Student: A glutamate sits on a loop just beyond a helix in this target, a FabZ family 3-hydroxyacyl-ACP dehydratase from Crossiella equi. How does a nanobody engage it and its neighbours?

The target sequence is MRGRVRLVSATEKDGGGGTAVATMRVAEDEPVFAGHYPNFPIFPGVCLIDAADQSARAVSAERNQVLRAVEKARFLGAVLPGDDLEITLDWTRQDNTWRYSAAVRSPRGEAAKIQLRYTEEPGQ

The starting nanobody is QVQLQESGGGLVQAGGSLRLSCAASGNISNIRAMGWYRQAPGKEREFVASILSDGFLKYADSVKGRFTISRDNAKNTVYLQMNSLKPEDTAVYYCAVNLYRRGSPTSTYRYWGQGTQVTVSS

Predicted structure:
């Protein structure tokens, strides 16, 4: 995936939780479309997971977070070349563990719901 | 190595303003984020504000609207303008810089300043 996520807003709460909104344009020339699928290009579910991970990493840039699990991934609608995606993040912290819920929307509505778990590695 | 030089703390009356500065020097070509944290006695260090390498600004909910973070890229200096200060803002304020690890697009090192005391009297 070549698309880049852009943060729109972020709010952090006491205790390390928060919410954020990010956007991403699905470029019409994404290399994956050549093989997925000829005559009907569809942005793959793994790329939506990557967009969610990219969003979570962007909003946590001041932490050294490592992805430990994709706890849930539900794909609810097709994402097409040229789509502008809206990614809404809601996360919580428990000790050294961070869980993000990402809701991905396309112009047609809900496209995916993804849950990611991270832990923070010590900085040197 | 990275060095962080903080300044601008002090004693101020409630409702007043302070401006904190933090200059980063050393091997800083790969900055991912610069920001501020604070720690009051008996509490965990908490996030205050940060500015990401692409210019995106983040604030803790408790300071949003009162504090403004900014950066001078030429000086590798981050600033925290603190307005409408309250006694609960009393804390040691720490500058932090996150750098990408060599050869890694996702791992960072975080470096801390020594901290500067901000005391807001009622």

Tutor: That is the target's Glu62, numbering each chain sequentially rather than by an antibody scheme. The site runs from the strand around Leu7 to Glu12, across the helix end at Ala58 and Val59, to the loop holding Ala61, Glu62 and Asn64. Every structure and outcome here is predicted, and none is measured. We compare each variant with the best design so far, the parent sequence.

Student: What does Asp54→Asn in the nanobody's CDR2 do?

Tutor: It is predicted to bind about as tightly, so the parent sequence stays. Asp54 has no steady target contact, whereas Asn can donate a hydrogen bond and reaches the target's Ala58 backbone. Meanwhile, the binder's Arg32 loses its bond to the Arg57 backbone, and its Glu44 loses a salt bridge to Arg93. Gains and losses may cancel.

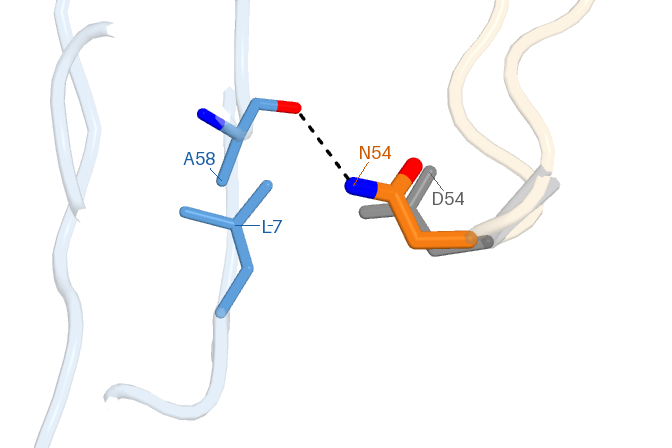
Asp54→Asn near target Leu7 and Ala58, with the old side chain gray, the new one orange and target residues blue. Here and below, any dashes link polar atoms that lie close in one sampled model; the discussion ignores those that don't recur across predictions.

Student: And Tyr109→Ile in CDR3?

Tutor: That variant is predicted to bind more weakly and is dropped. Tyr109 rests against the target's Gln124, and a short, branched isoleucine may be a poor substitute for its flat ring. The variant has no reliable placement on the target, so that remains an inference.

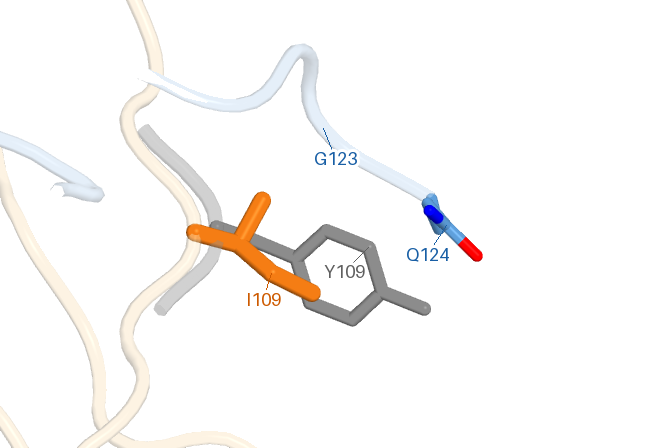
Tyr109→Ile beside target Gly123 and Gln124.

Student: What about Lys58→Ile in CDR2?

Tutor: Predicted binding is weaker, and we keep the lysine. It forms salt bridges with the target's Glu12 and Glu62 and a hydrogen bond to the Val59 backbone. Isoleucine can do neither, which probably explains why no convincing complex emerges.

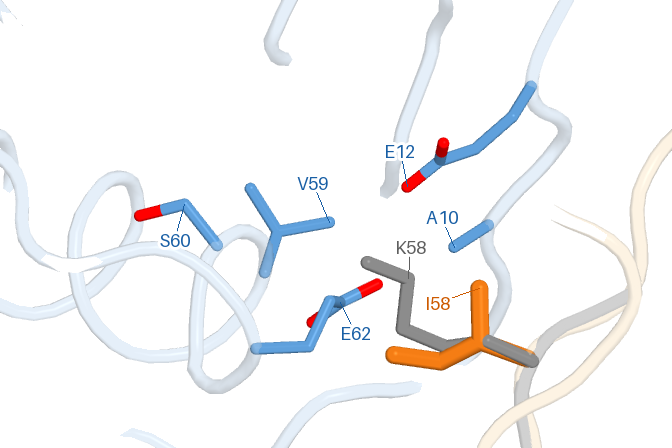
Lys58→Ile among target Glu12, Val59 and Glu62.

Student: How does Arg110→Asn in CDR3 fare?

Tutor: It is predicted to bind more tightly and becomes the parent sequence. Arg110 bonds to the target's Glu62 backbone and pairs with Glu120, while Asn only grazes the area around Glu62 and Asn64. Elsewhere, the binder's Arg32 gains hydrogen bonds to the backbone of Ala61 and Arg63, and its Asn98 settles against Ala61. The local contacts don't explain the gain, but removing a bulky side chain may let the other residues sit better.

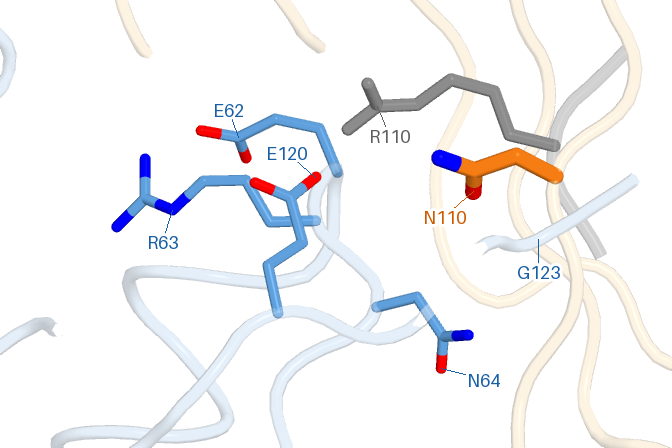
Arg110→Asn near target Glu62, Asn64 and Glu120.

Student: Suppose we combine Arg32→Asp/Ser50→Arg/Phe56→Lys/Thr108→Arg.

Tutor: The combination is predicted to bind much more weakly, with no dependable pose, and is discarded. In the parent sequence, Arg32 bonds to the target's backbone, Ser50 to Glu62 and Thr108 to Asn64, while Phe56 lies on the strand from Leu7 to Ala10. Charge reversal, crowding or the missing ring could each matter, and we cannot separate them here.

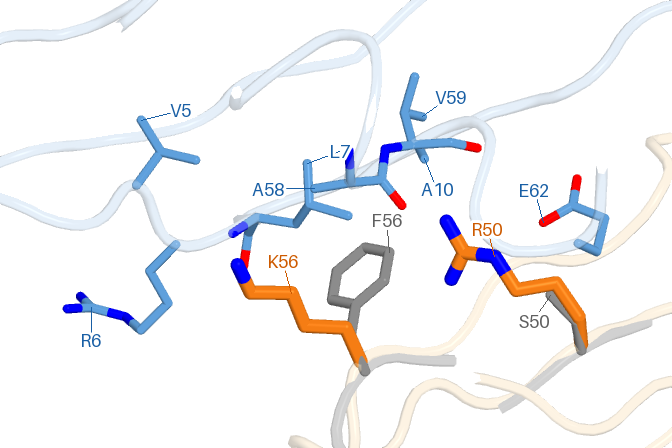
Phe56→Lys and Ser50→Arg near target Leu7, Ala10 and Glu62.

Student: What happens with Arg32→Lys alone, in CDR1?

Tutor: Predicted binding becomes far weaker, so Arg stays. It lies against the target's Ala61 and hydrogen-bonds to the backbone of Arg57, Ala61 and Arg63. The lysine variant finds no trustworthy pose despite keeping the charge. Arginine's broad, flat guanidinium group may span backbone oxygens that a single amine cannot.

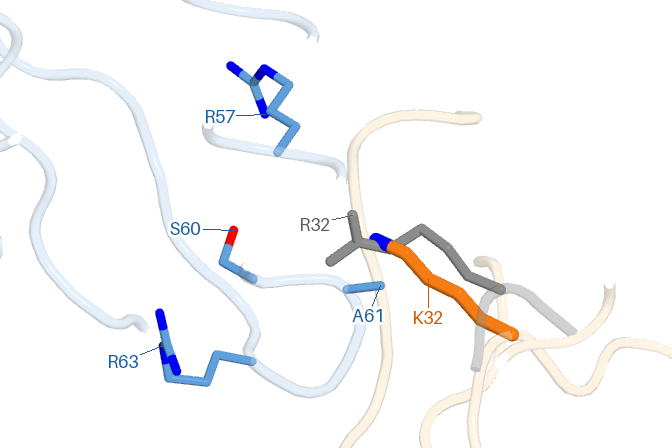
Arg32→Lys beside target Arg57, Ala61 and Arg63.

Student: And Asn98→Phe in CDR3?

Tutor: This one is expected to bind much more weakly and is set aside. Asn98 fits against the target's Ala61 and Glu62. The variant cannot be placed with confidence, but a large nonpolar ring would plausibly crowd that polar loop.

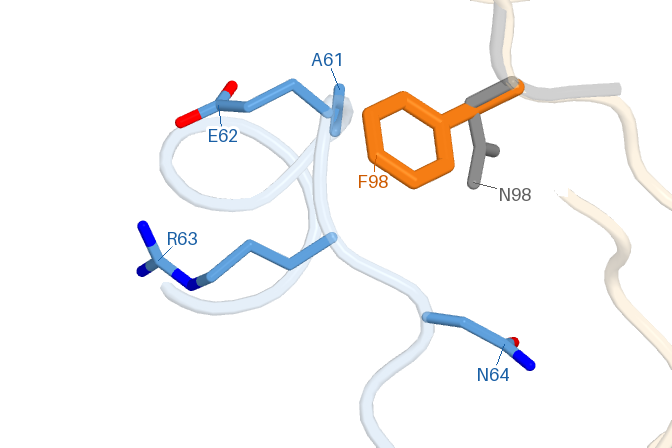
Asn98→Phe next to target Ala61 and Glu62.

Student: What does Arg32→Leu give?

Tutor: Far weaker predicted binding and no settled pose, so it is not kept. Leucine could in principle cover the target's Ala61, but its side chain cannot supply arginine's hydrogen bonds to the surrounding backbone.

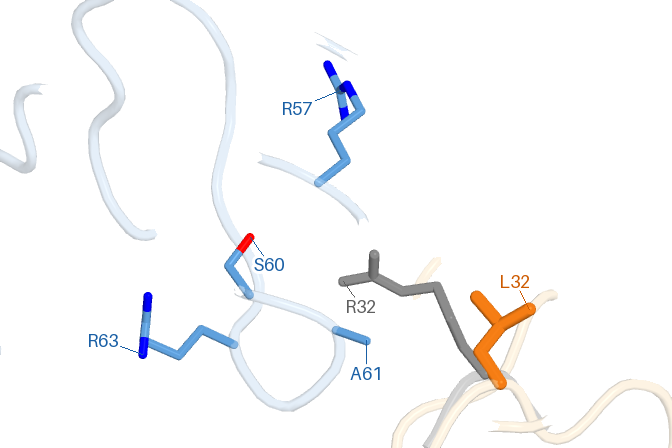
Arg32→Leu near target Arg57, Ala61 and Arg63.

Student: And Arg32→Ile?

Tutor: It too is predicted to bind much more weakly, and the parent sequence stands. Isoleucine is short and nonpolar, and again no credible complex forms. Taken with Lys and Leu, this suggests that neither positive charge nor hydrophobic bulk replaces arginine's reach and bonding geometry.

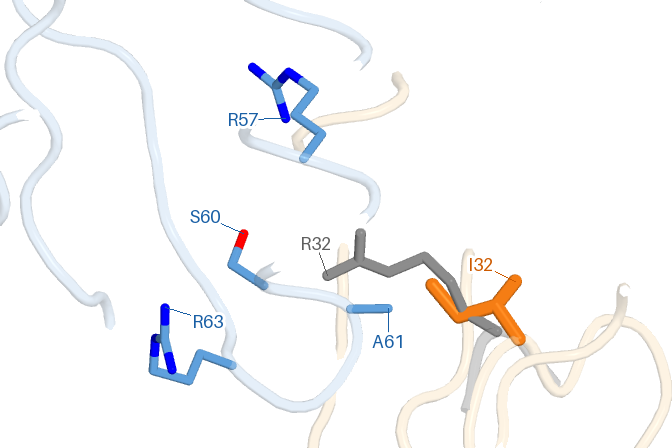
Arg32→Ile facing target Arg57, Ala61 and Arg63.

Student: How about Leu52→Gln in CDR2?

Tutor: The variant is predicted to bind more tightly, and we carry it forward. Leu52 simply touches the target's Ala61. Gln keeps that contact and adds a hydrogen bond to the Ala58 backbone, a sensible fit because helix ends often expose carbonyl oxygens. The binder's Tyr59 also gains a backbone pairing with Glu12, although its Arg32 and Tyr37 lose bonds to the target's loop. The benefit may therefore involve a shift in seating as well as the new amide.

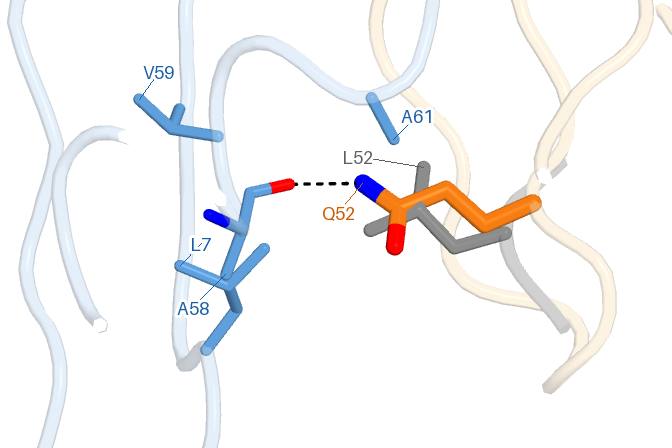
Leu52→Gln near target Ala58, Val59 and Ala61.

Student: What comes of Ile31→Phe/Tyr109→His/Asn110→Lys/Tyr111→Gln?

Tutor: Together they are predicted to bind more tightly, giving a new parent sequence. Position 31, in CDR1, has no steady target contact before or after. In CDR3, both tyrosines lean on the target's Gln124, whereas His109 only brushes it and Gln111 makes no lasting contact. Lys110 restores a hydrogen bond to the Glu62 backbone, while the binder's Arg32 and Thr108 lose bonds to Arg63 and Asn64, respectively. No single replacement can take the credit, but close tyrosine packing on Gln124 appears dispensable.

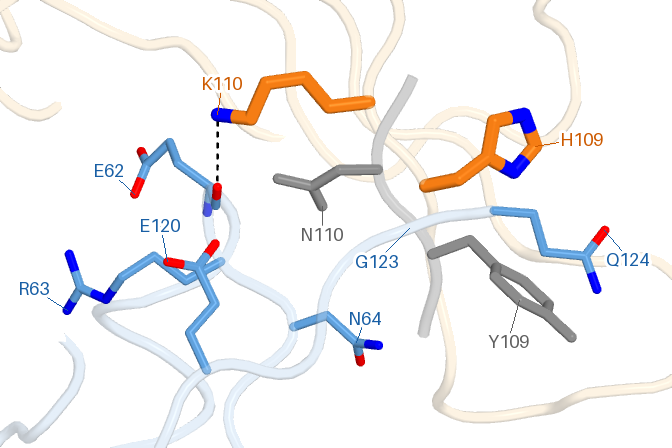
Asn110→Lys and Tyr109→His near target Glu62, Gly123 and Gln124.

Student: And Ala33→Thr in CDR1?

Tutor: Tighter binding is predicted, so Thr33 joins the parent sequence. Both residues touch the target's Ala61, and the slightly larger threonine may fill the space better. The binder's Thr108 regains its side-chain bond to Asn64, but its Phe47 and Ser50 stop packing on Glu62, and Gln52 on Ala61. The contacts only partly explain the result.

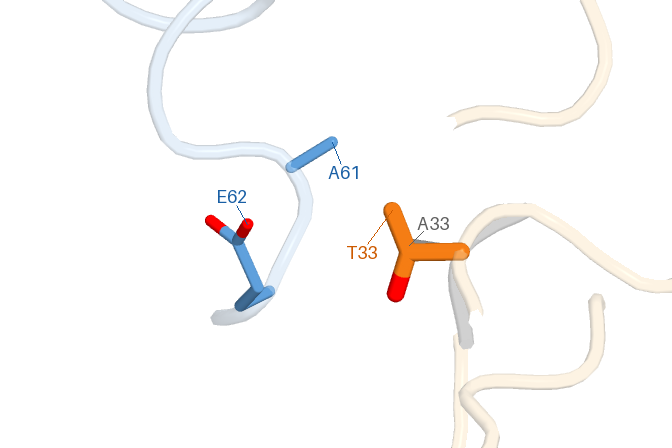
Ala33→Thr beside target Ala61 and Glu62.

Student: What about Thr33→Lys/Gln52→Glu/Lys58→Asp/Arg101→Lys?

Tutor: That variant is predicted to bind far more weakly, lacks a reliable pose and is dropped. Asp58 would put negative charge between the target's Glu12 and Glu62, and Glu52 would lack the donor that bonds to the Ala58 backbone. Lys33 might crowd Ala61, and Lys101 might alter the contact Arg101 makes with Gln124. These are all plausible causes, but none is isolated.

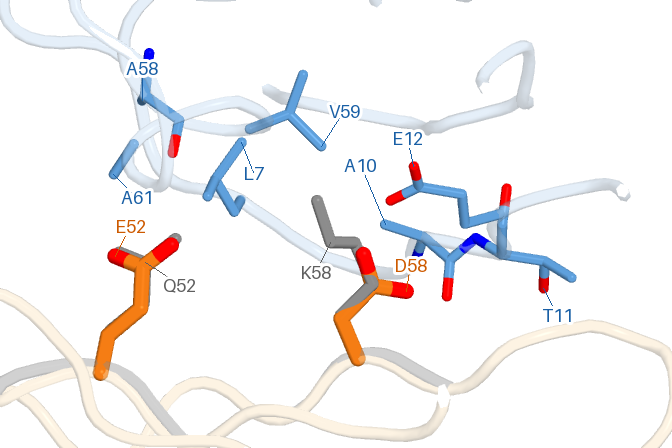
Lys58→Asp and Gln52→Glu near target Glu12, Ala58 and Val59.

Student: How does Phe56→Met in CDR2 turn out?

Tutor: It is predicted to bind much more weakly, so Phe remains. The ring covers the target's Leu7, Ser9 and Ala10, while methionine reaches only Leu7. The salt bridge from the binder's Glu44 to Arg93 also disappears. This stretch of strand seems to need a broad, rigid face more than a flexible hydrophobic chain.

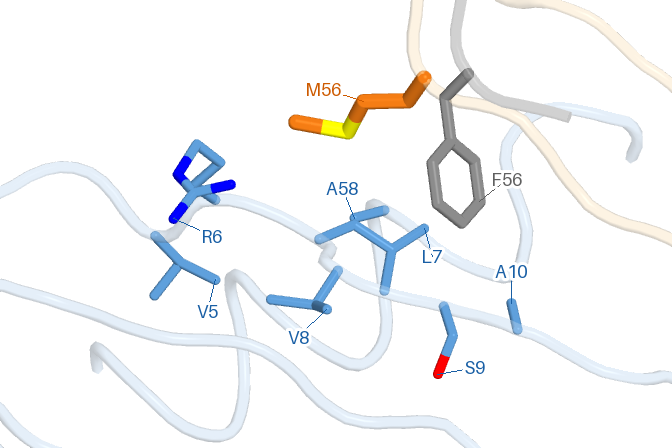
Phe56→Met against target Leu7, Ser9 and Ala10.

Student: And the nanobody's Tyr59→Leu, also in CDR2?

Tutor: Predicted binding is essentially unchanged, and the parent sequence keeps Tyr. Both residues pair with the target's Glu12 backbone to backbone, which probably explains why the side chain matters little.

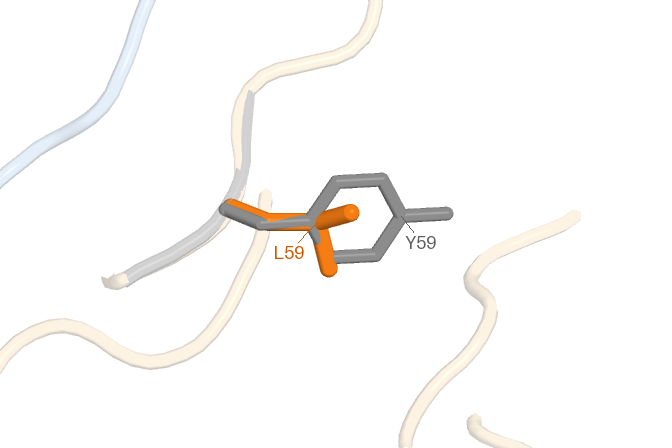
Tyr59→Leu, with no target residue close enough to be drawn.

Student: What does Lys58→Ile/Tyr59→Thr/Thr106→Leu/Thr108→His do?

Tutor: It is expected to bind far more weakly, with no clear pose, and is not adopted. Ile58 cannot make the salt bridges to the target's Glu12 and Glu62, and it already weakened predicted binding alone in an earlier parent sequence. His108 may also disturb the bonds to Asn64. Tyr59 uses its backbone and Thr106 only skims Asn64, but their replacements cannot be judged separately.

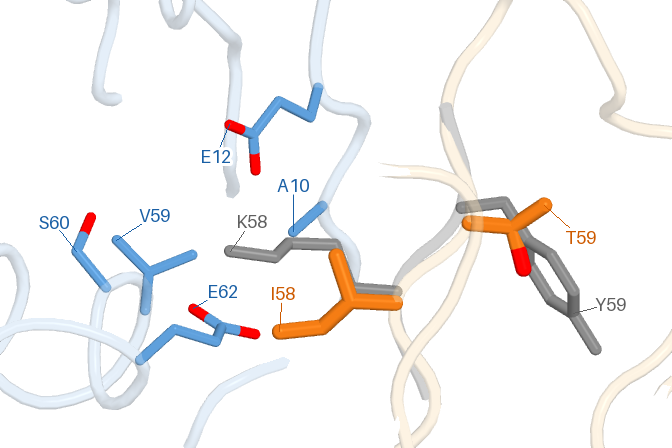
Lys58→Ile and Tyr59→Thr near target Glu12, Val59 and Glu62.

Student: Which design is best overall?

Tutor: The one carrying Ile31→Phe/Ala33→Thr/Leu52→Gln/Tyr109→His/Arg110→Lys/Tyr111→Gln relative to the start. It is predicted to bind much more tightly than the starting nanobody, with a confidently modelled interface.

Its sequence is QVQLQESGGGLVQAGGSLRLSCAASGNISNFRTMGWYRQAPGKEREFVASIQSDGFLKYADSVKGRFTISRDNAKNTVYLQMNSLKPEDTAVYYCAVNLYRRGSPTSTHKQWGQGTQVTVSS

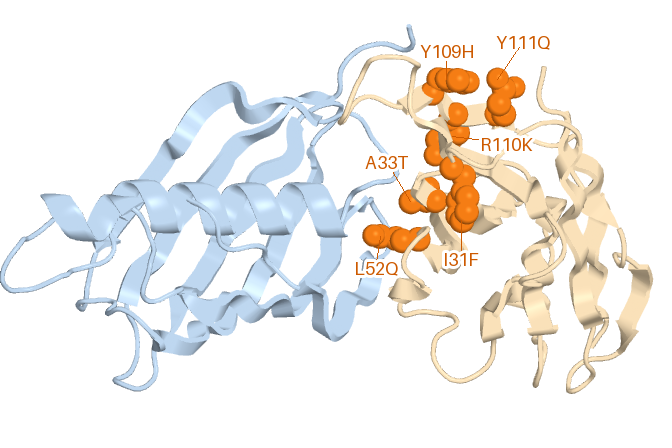
The final complex, with the target pale blue, the binder pale orange and side chains that differ from the start as orange spheres.

Student: So what does this target want from a binder?

Tutor: The predictions favor lysine at binder position 58, bridging the target's Glu12 and Glu62, and a broad aromatic ring at 56, covering Leu7, Ser9 and Ala10. They also favor arginine at 32, although in the final model its only steady contact is packing on Ala61, so hydrogen bonds may not be its whole role.

Around the helix end and loop, they favor modestly sized polar residues: the binder's Thr33 on Ala61, Gln52 bonding to the Ala58 backbone and Asn98 against Glu62. Its Ser50 and Thr108 bond to Glu62 and Asn64, though neither is tested alone. Binder position 59 works through its backbone and accepts leucine, and 110 does not need a salt bridge to Glu120.

The predictions argue against removing the positive charge at binder position 58, putting Lys, Leu or Ile at 32, a bulky ring at 98, methionine at 56 or isoleucine at 109. An extra hydrogen bond, as Asn54 shows, need not tighten predicted binding when other contacts are lost.